# An antibody Fv against a DUF721 domain-containing protein

The surface covered by this antibody, on a DUF721 domain-containing protein from Porphyromonas, consisted mainly of one helix and the loop that followed it, flanked by helical segments from earlier in the chain. A series of variants of the Fv was ranked, each made from the running best and compared with it. All structures and changes in binding described here were computed predictions, and none was observed experimentally.

Target sequence: MEKSEIQKVDQVIRAWLEDEPLMYERLLEVEALEALPQVLGPLYKFLGRSRIHDGVLYLTFNSSVVRSQLSNNKAELLLRLNTAVGAELIRQIVFL

Starting design: VH: QVQLVQSGAEVKKPGSSVKVSCKASGYTFRDRMIHWVRQAPGQGLEWMGIISPGFGLTYYNQRFKGRVTITADESTSTAYMELSSLRSEDTAVYYCARQEPYTNAFGYWGQGTLVTVSS VL: DIVMTQTPLSLSVTPGQPASISCRSSQSLLVSVGISLLHWYLQKPGQSPQLLIYKASNRLSGVPDRFSGSGSGTDFTLKISRVEAEDVGVYYCMQSWELPTTFGQGTKLEIK

Predicted complex (target, then binder):
Amino acid sequence: MEKSEIQKVDQVIRAWLEDEPLMYERLLEVEALEALPQVLGPLYKFLGRSRIHDGVLYLTFNSSVVRSQLSNNKAELLLRLNTAVGAELIRQIVFL
Amino acid sequence: QVQLVQSGAEVKKPGSSVKVSCKASGYTFRDRMIHWVRQAPGQGLEWMGIISPGFGLTYYNQRFKGRVTITADESTSTAYMELSSLRSEDTAVYYCARQEPYTNAFGYWGQGTLVTVSS
Amino acid sequence: DIVMTQTPLSLSVTPGQPASISCRSSQSLLVSVGISLLHWYLQKPGQSPQLLIYKASNRLSGVPDRFSGSGSGTDFTLKISRVEAEDVGVYYCMQSWELPTTFGQGTKLEIK
């Protein structure tokens, strides 16, 4: 397969993903969860469980101090996570 | 077909404000973040701030000390950057840029808006 | 804030010769193995910046293959294997690892 044909296949896969909103959203959700170490920095070690459902990020923390600190900065946390994936994926963060 | 079209050049006096517009087309406006970057004559690129148009969230470069305000109007698919208390060192070309998913880079840039601050 | 340092700040190259631009970040830009949030832009005279390379080494579609990016973590390099007249402009590296997003100072490429 020639180099130009490989590039066309890659472009078709990208276009297909962007035309499949549910699959594209699932891929961005994976990227957002993988960005948690980057976004949380030193606080990542206190993270318990994390998951995304319907644009809501659910987080648990092993420290009430960390949970309180992040709860007071939800807007910045949300913006940093969406910036990490380059899209408006997460609309709300819920601490469990 | 993604395009970012900015408002025209402006000449301003020190102490006044300027509001630059960035009209987006070719995509769903609320789905992508818009950044603002400026460039003084002969100088490098300086990041000013970001808006999340769908959620109205902003983050600003602290170097501007609260002089910058970024807003978005979903009904017109337009982002705005307002810089207040203008100084001569604010003379620059101001760019809007769209952040891309997956690449994370700025894939589309406006044409730039020259703002000249002079007495 | 993450400081991005480019070297050299100015580069004068005979057409057809290679060019190399270095970018160093004050902290690691790694997200995962092989993925660094470092991007390269070219601003041609009188134009807006345009994306060349994303995530250190990925050439944007339509960018000539004489451009290549390499590096990981804190040290990155943009190479042009054979400089052409159309490559004139200022090259910037940018990190998207954190806010505020920051740029290198720029490297002005001129034809000798």
């Amino acid at each position: 397969m020639e180099k130009s044909e490989i590039q066309k296949v890659d472009q078709v896969i990208r276009a297909w993903l962007e035309d499949e909103p549910l699959m594209y959203e699932r891929l961005l959700e994976v990227e957002a969860l993988e960005a948690l170490p980057q976004v949380l920095g030193p606080l990542y070690k206190f993270l318990g469980r994390s998951r995304i459902h319907d644009g809501v990020l659910y987080l648990t923390f092993n420290s009430s101090v960390v949970r309180s600190q992040l709860s007071n900065n939800k807007a910045e946390l949300l913006l940093r996570l969406n910036t990490a994936v380059g899209a408006e994926l997460i609309r709300q963060i819920v601490f469990l | 077909q993604v395009q970012l079209v900015q408002s025209g050049a402006e000449v301003k006096k020190p102490g006044s404000s300027v509001k630059v517009s960035c009209k987006a087309s070719g995509y769903t406006f609320r789905d992508r973040m818009i950044h603002w970057v400026r460039q003084a004559p002969g100088q490098g690129l300086e990041w000013m701030g970001i808006i999340s148009p769908g959620f109205g969230l902003t983050y600003y470069n602290q170097r501007f000390k609260g002089r910058v305000t970024i807003t978005a109007d979903e009904s017109t698919s337009t982002a705005y950057m307002e810089l207040s208390s203008l100084r001569s060192e604010d003379t620059a070309v101001y760019y809007c840029a769209r952040q891309e998913p997956y690449t994370n880079a700025f894939g589309y840039w406006g044409q730039g808006t020259l703002v000249t601050v002079s007495s | 804030d993450i400081v991005m340092t480019q070297t050299p700040l100015s580069l004068s190259v005979t057409p057809g010769q290679p060019a190399s631009i270095s970018c160093r970040s004050s902290q690691s830009l790694l997200v995962s193995v092989g993925i660094s949030l470092l991007h390269w832009y070219l601003q041609k005279p009188g134009q807006s910046p345009q994306l060349l390379i994303y995530k250190a080494s990925n050439r944007l579609s339509g960018v000539p293959d004489r451009f290549s990016g390499s590096g990981s973590g804190t040290d990155f390099t943009l190479k042009i294997s054979r400089v052409e007249a159309e490559d004139v402009g200022v090259y910037y590296c940018m990190q998207s690892w954190e806010l505020p997003t920051t740029f290198g100072q720029g490297t002005k490429l001129e034809i000798k």

Residues are numbered sequentially along each chain, without an antibody numbering scheme. Binder residues carry the label VH or VL, and those without a chain label belong to the target.

## CDR-H2 between the helix and the loop

The predicted grip of the VH L57V variant on the target loosened. In the starting design, VH Leu57 of CDR-H2 lay against Leu78 and Leu79 on the target helix. The variant could not be placed reliably, but valine is one carbon shorter and may have failed to reach this hydrophobic pair. Leucine was retained.

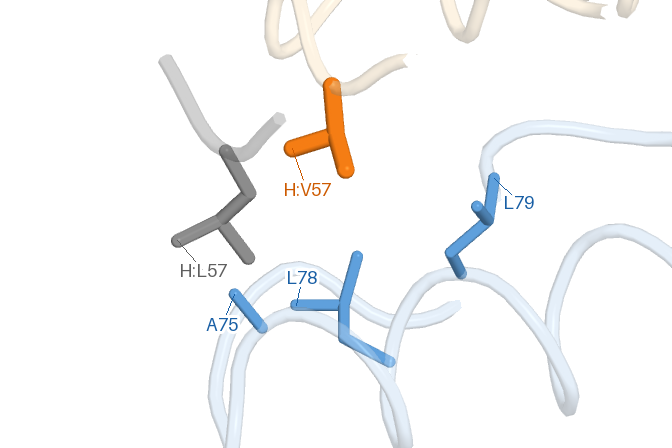
VH L57V beside Ala75, Leu78 and Leu79, with the old side chain in gray, the new one in orange and target residues in blue. Dashes in these pictures mark polar contacts in a single prediction; only those that persist from model to model count as bonds in the text.

When VH S52H was introduced into the running best, modelled binding declined sharply. VH Ser52 had formed a hydrogen bond with Glu88 in the target loop. No dependable pose emerged for the variant, possibly because an imidazole ring could not fit where a small hydroxyl had served. The starting design remained the running best.

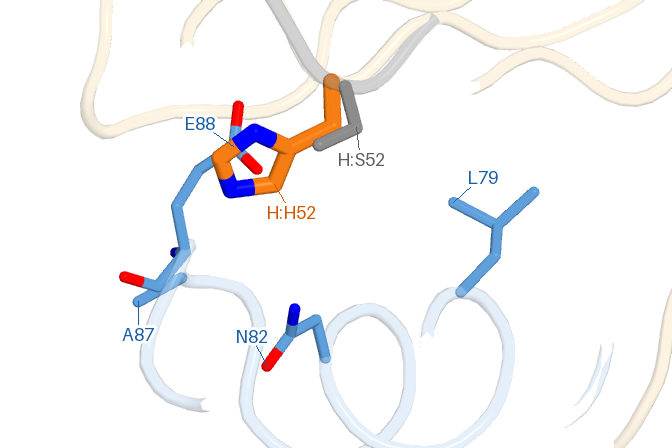
VH S52H, overlaid on the earlier design's pose, near Leu79, Asn82, Ala87 and Glu88.

With VH F55L in place, predicted binding rose substantially. VH Phe55 had rested on Leu78, Glu88, Ile90 and Arg91. The leucine stayed against Glu88 and Arg91 and added a backbone hydrogen bond to Glu88. Elsewhere, VH Leu57 reached Ala75, VH Pro101 met Gly86, and VH Asn104 hydrogen-bonded to the backbone of Thr83. A smaller hydrophobic side chain may therefore have let the whole Fv settle more closely. This design became the running best.

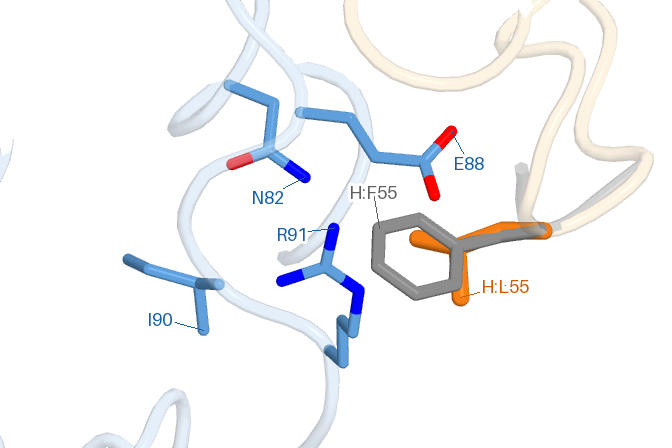
VH F55L near Asn82, Glu88, Ile90 and Arg91, with the earlier binder overlaid on the variant's pose.

## CDR-H1, CDR-H3 and the VL margin

The computed grip of the design combining VH M33T, VL S61W and VL W97Y loosened greatly. VH Met33 of CDR-H1 had spanned Asn82, Gly86, Ala87 and Glu88, while VL Trp97 of CDR-L3 had held Gln38 through packing and a backbone hydrogen bond. VL Ser61 of CDR-L2 had no stable contact in the running best. Shrinking the methionine and tryptophan plausibly cost packing, but the variant's placement was uncertain and no single substitution could be blamed. None was kept.

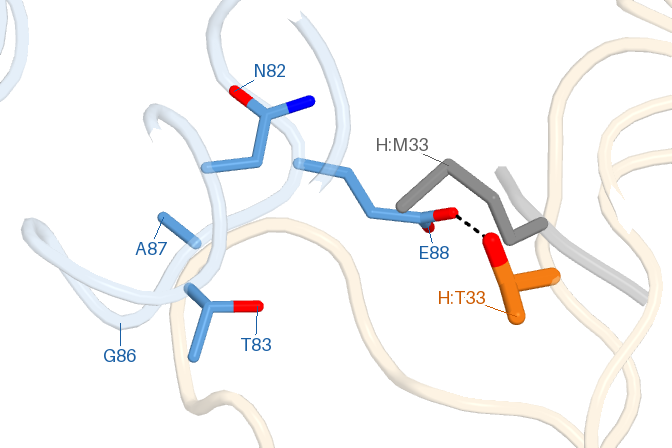
VH M33T beside Asn82, Thr83, Gly86, Ala87 and Glu88.

When VH D31N, VH Y102F and VH N104I were introduced together, predicted binding improved. VH Asn31 preserved the aspartate's main-chain hydrogen bond to the backbone of Glu88. In CDR-H3, VH Tyr102 had only grazed Glu31 and Val85, whereas phenylalanine nestled against Tyr24, Leu27, Leu28 and Glu31. VH Ile104 exchanged the asparagine's hydrogen bonds to the Thr83 and Ala84 backbone for packing on Val85, and VH Pro101 lost touch with Tyr24. Burial of more nonpolar surface was a reasonable explanation, although the individual contributions were not separated. All three were carried forward.

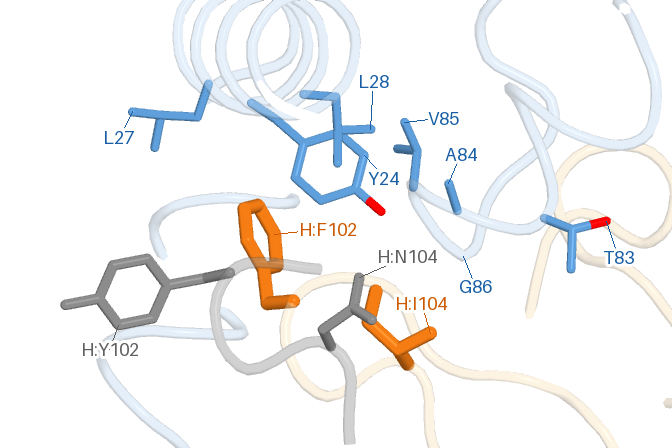
VH Y102F and VH N104I among Tyr24, Leu27, Leu28, Thr83, Ala84 and Val85.

With VH L55N, VL V31L and VL L37Q in place, modelled binding fell steeply. VH Leu55 had by then been lying against Leu78, Glu88 and Arg91. In CDR-L1, VL Val31 had leaned on Gln38, which VL Leu37 only brushed. A polar amide may have been a poor replacement for the VH leucine, but no trustworthy complex was obtained and the VL substitutions could also have contributed. The design was set aside.

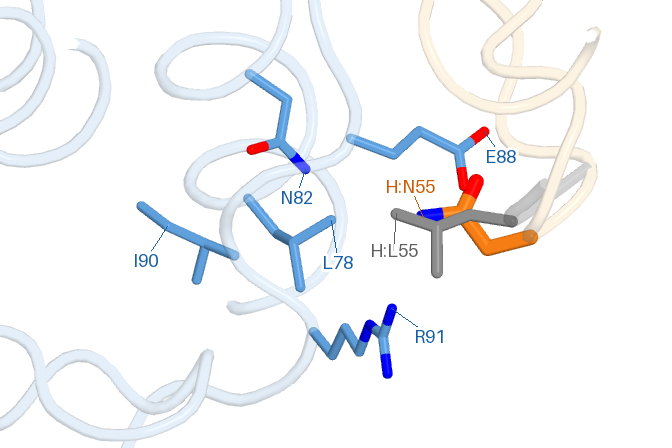
VH L55N beside Leu78, Asn82, Glu88, Ile90 and Arg91.

The predicted grip of the variant carrying VH E100D, VH F102Y and VL V33I neither tightened nor loosened appreciably. Its contacts nevertheless differed. VH Tyr102 left the phenylalanine's patch for Asp10, Ile13, Arg14 and Leu17, hydrogen-bonding to Asp10. VH Glu100 had skimmed Val85 and Gly86, whereas the aspartate sat near the like charge of Glu18. VH Arg98 gained a salt bridge with Glu18, VL Val31 lost Gln38, and VL position 33 had no steady partner in either form. This suggested a shifted pose in which gains offset losses, and the running best was unchanged.

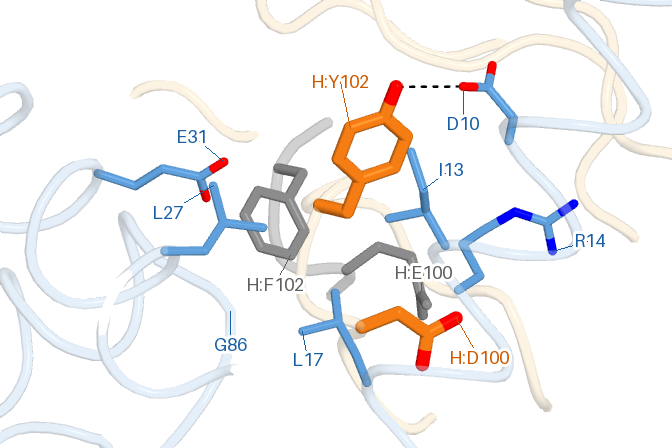
VH F102Y and VH E100D with Asp10, Ile13, Arg14, Leu17, Leu27 and Glu31.

## Around Leu79, Thr83 and Glu88

When VH I50M was introduced into the running best, computed binding declined. VH Ile50 of CDR-H2 had bridged Leu79 and Thr83, one helical turn apart, but methionine reached only Leu79. Although VH Tyr59 gained packing on Leu79, VH Leu57 lost Leu78 and VL Leu99 lost its backbone hydrogen bond to Arg80. The branched, less flexible isoleucine apparently supported the helix better, and it stayed.

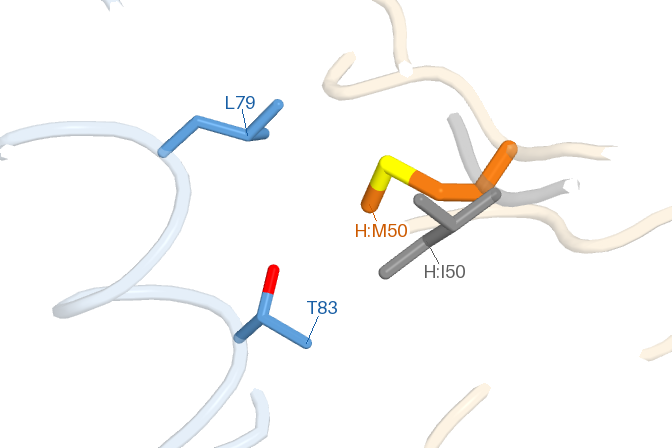
VH I50M beside Leu79 and Thr83.

With VH G54H in place, predicted binding fell markedly. The backbone hydrogen bond from this CDR-H2 position to Glu88 survived. However, Glu88 lost its salt bridge with VH Arg30 and both its packing and hydrogen bond with VH Leu55, while VH Pro101 regained Tyr24. Glycine's small size or conformational freedom probably allowed the neighbouring residues to close around the glutamate. It was retained.

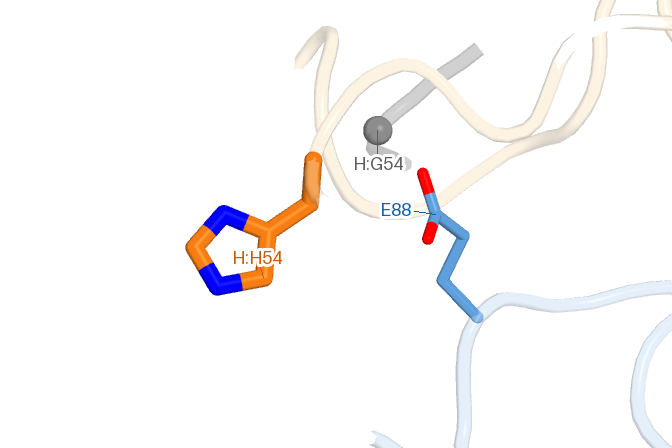
VH G54H beside Glu88.

The modelled grip of the design bearing VH Y59M, VH P101Y and VL L99D loosened considerably. VH Met59 lay against Leu79 and Arg80, which the tyrosine had scarcely reached, and VH Tyr101 extended the proline's contact with Gly86 to Pro21, Leu28 and Ala87. In contrast, VL Asp99 kept none of the leucine's hold on Leu79, Thr83 and Arg80. The VH Arg30 salt bridge also disappeared, as did packing by VH Ile50 on Leu79 and VL Val31 on Gln38. A charge facing nonpolar surface may have been costly, though the bulky VH Tyr101 was also suspect. All three were discarded.

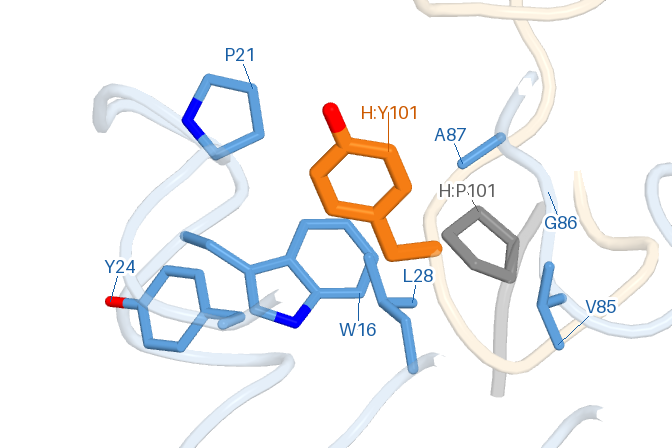
VH P101Y among Pro21, Tyr24, Leu28, Gly86 and Ala87.

When VH M33H was introduced, predicted binding declined strongly. Histidine still touched Asn82 and gained packing and a hydrogen bond with Thr83, but it gave up the methionine's contacts with Gly86, Ala87 and Glu88. The salt bridge from VH Arg30 to Glu88 was again lost. A flexible nonpolar chain seemed to follow the target loop better than a rigid polar ring, and methionine was kept.

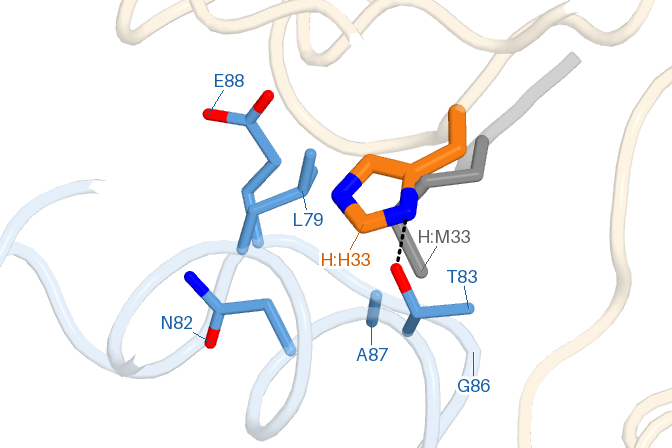
VH M33H beside Asn82, Thr83, Gly86, Ala87 and Glu88.

## CDR-H3 and CDR-L3 at the end of the helix

With VH A105G in place, computed binding rose. Neither alanine nor glycine at this CDR-H3 position made a lasting contact with the target, so the contacts did not explain the result. An effect on loop conformation was possible but unproven. The design became the running best.

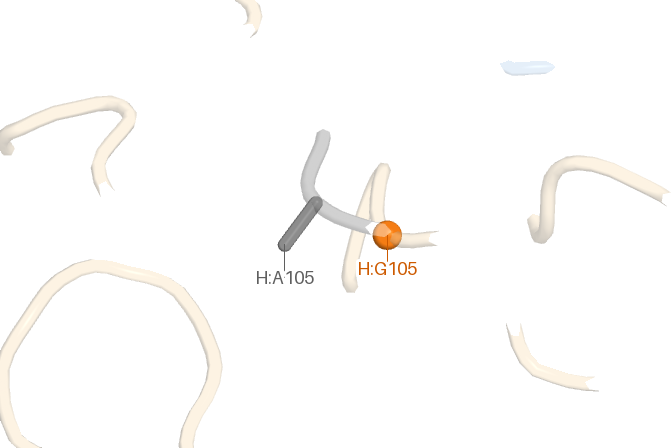
VH A105G, with no target residue near enough to be drawn.

The predicted grip of the VL S96Y variant loosened. VL Ser96 of CDR-L3 had made only glancing contact with Gln38. Tyrosine packed against Thr83, and VH Phe102 gained a main-chain hydrogen bond with Val85. However, VH Ile50 and VL Leu99 both lost Thr83, and VH Leu57 lost Leu79. The large ring appeared to displace residues that already fitted the helix, and the substitution was dropped.

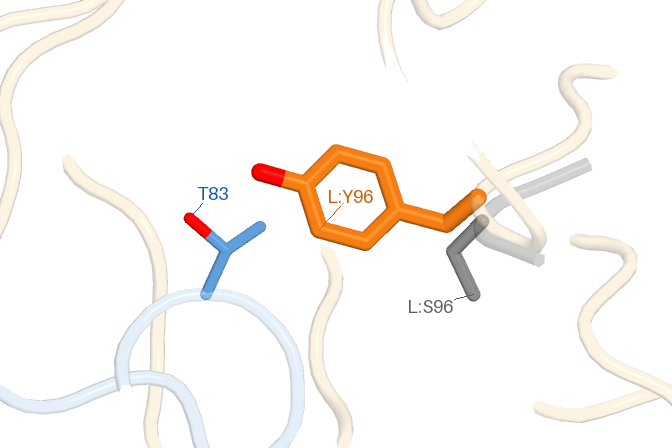
VL S96Y beside Thr83.

When VH P101H was introduced into the running best, modelled binding declined severely. VH Pro101 had sat against Gly86, and the variant gave no pose reliable enough to interpret. Proline may have held CDR-H3 in shape or simply suited a tight space. Either reading agreed with the earlier design containing VH P101Y, and proline remained.

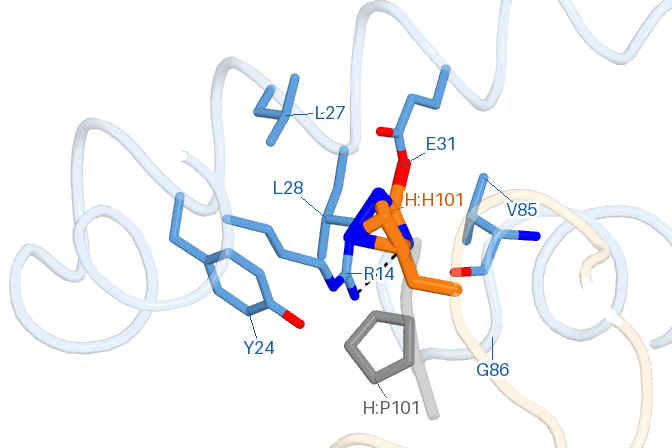
VH P101H among Tyr24, Leu27, Leu28, Val85 and Gly86.

With VH Q99A, VH T103K and VL E98D in place, predicted binding fell. VH Lys103 formed a salt bridge with Glu31 where threonine had lacked a steady partner, and VL Asp98 formed one with Arg80, which the glutamate had hardly touched. Against this, VH Ala99 lost the glutamine's hydrogen bond to the Thr83 backbone and most of its contact with Gly86, while VH Ile104 moved from Val85 to Arg14. Salt bridges carry a desolvation cost and may not have repaid these losses, although the substitutions were not tested separately. None was adopted.

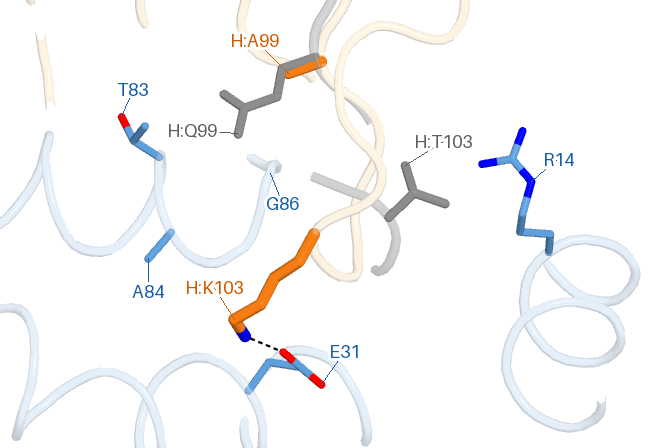
VH T103K and VH Q99A with Arg14, Glu31, Thr83, Ala84 and Gly86.

## The assembled interface

The best design overall carried VH D31N, F55L, Y102F, N104I and A105G, with VL unchanged. It was predicted to bind far better than the starting design, and its interface was modelled with confidence.

Final design: VH: QVQLVQSGAEVKKPGSSVKVSCKASGYTFRNRMIHWVRQAPGQGLEWMGIISPGLGLTYYNQRFKGRVTITADESTSTAYMELSSLRSEDTAVYYCARQEPFTIGFGYWGQGTLVTVSS VL: DIVMTQTPLSLSVTPGQPASISCRSSQSLLVSVGISLLHWYLQKPGQSPQLLIYKASNRLSGVPDRFSGSGSGTDFTLKISRVEAEDVGVYYCMQSWELPTTFGQGTKLEIK

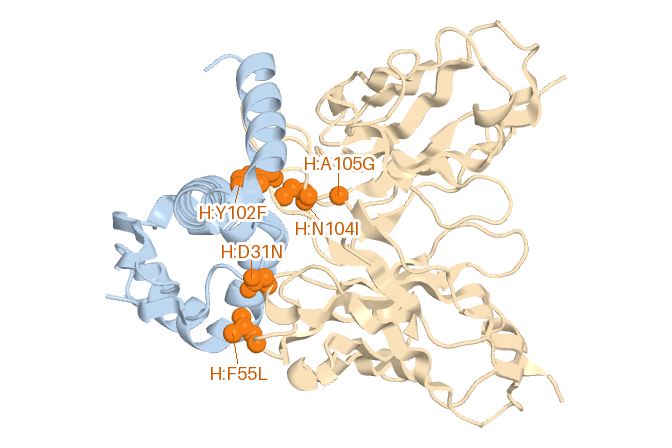
The whole final complex, with the target in pale blue, the binder in pale orange and side chains that differ from the start as orange spheres.

The predictions favored a binder that enclosed Glu88, using a salt bridge from VH Arg30, a hydrogen bond from VH Ser52 and backbone hydrogen bonds from VH Asn31, VH Gly54 and VH Leu55. This region preferred small residues at VH positions 52 and 54, leucine over phenylalanine at VH 55, and a flexible methionine at VH 33. Along the helix, the favored partners for Leu78, Leu79 and Thr83 were the aliphatic VH Ile50, VH Leu57 and VL Leu99, with VH Gln99 bonding to the Thr83 backbone. VL Val31 and VL Trp97 covered Gln38 at the margin.

In CDR-H3, the predictions favored VH Pro101 and VH Gly105, together with a nonpolar VH Phe102 against Tyr24, Leu27 and Leu28 and VH Ile104 against Val85, although support for that pair came only from combined substitutions. They argued against bulky rings at the compact positions VH 52, 54 and 101 and VL 96, and against adding polar contacts at the expense of existing packing on the helix and loop.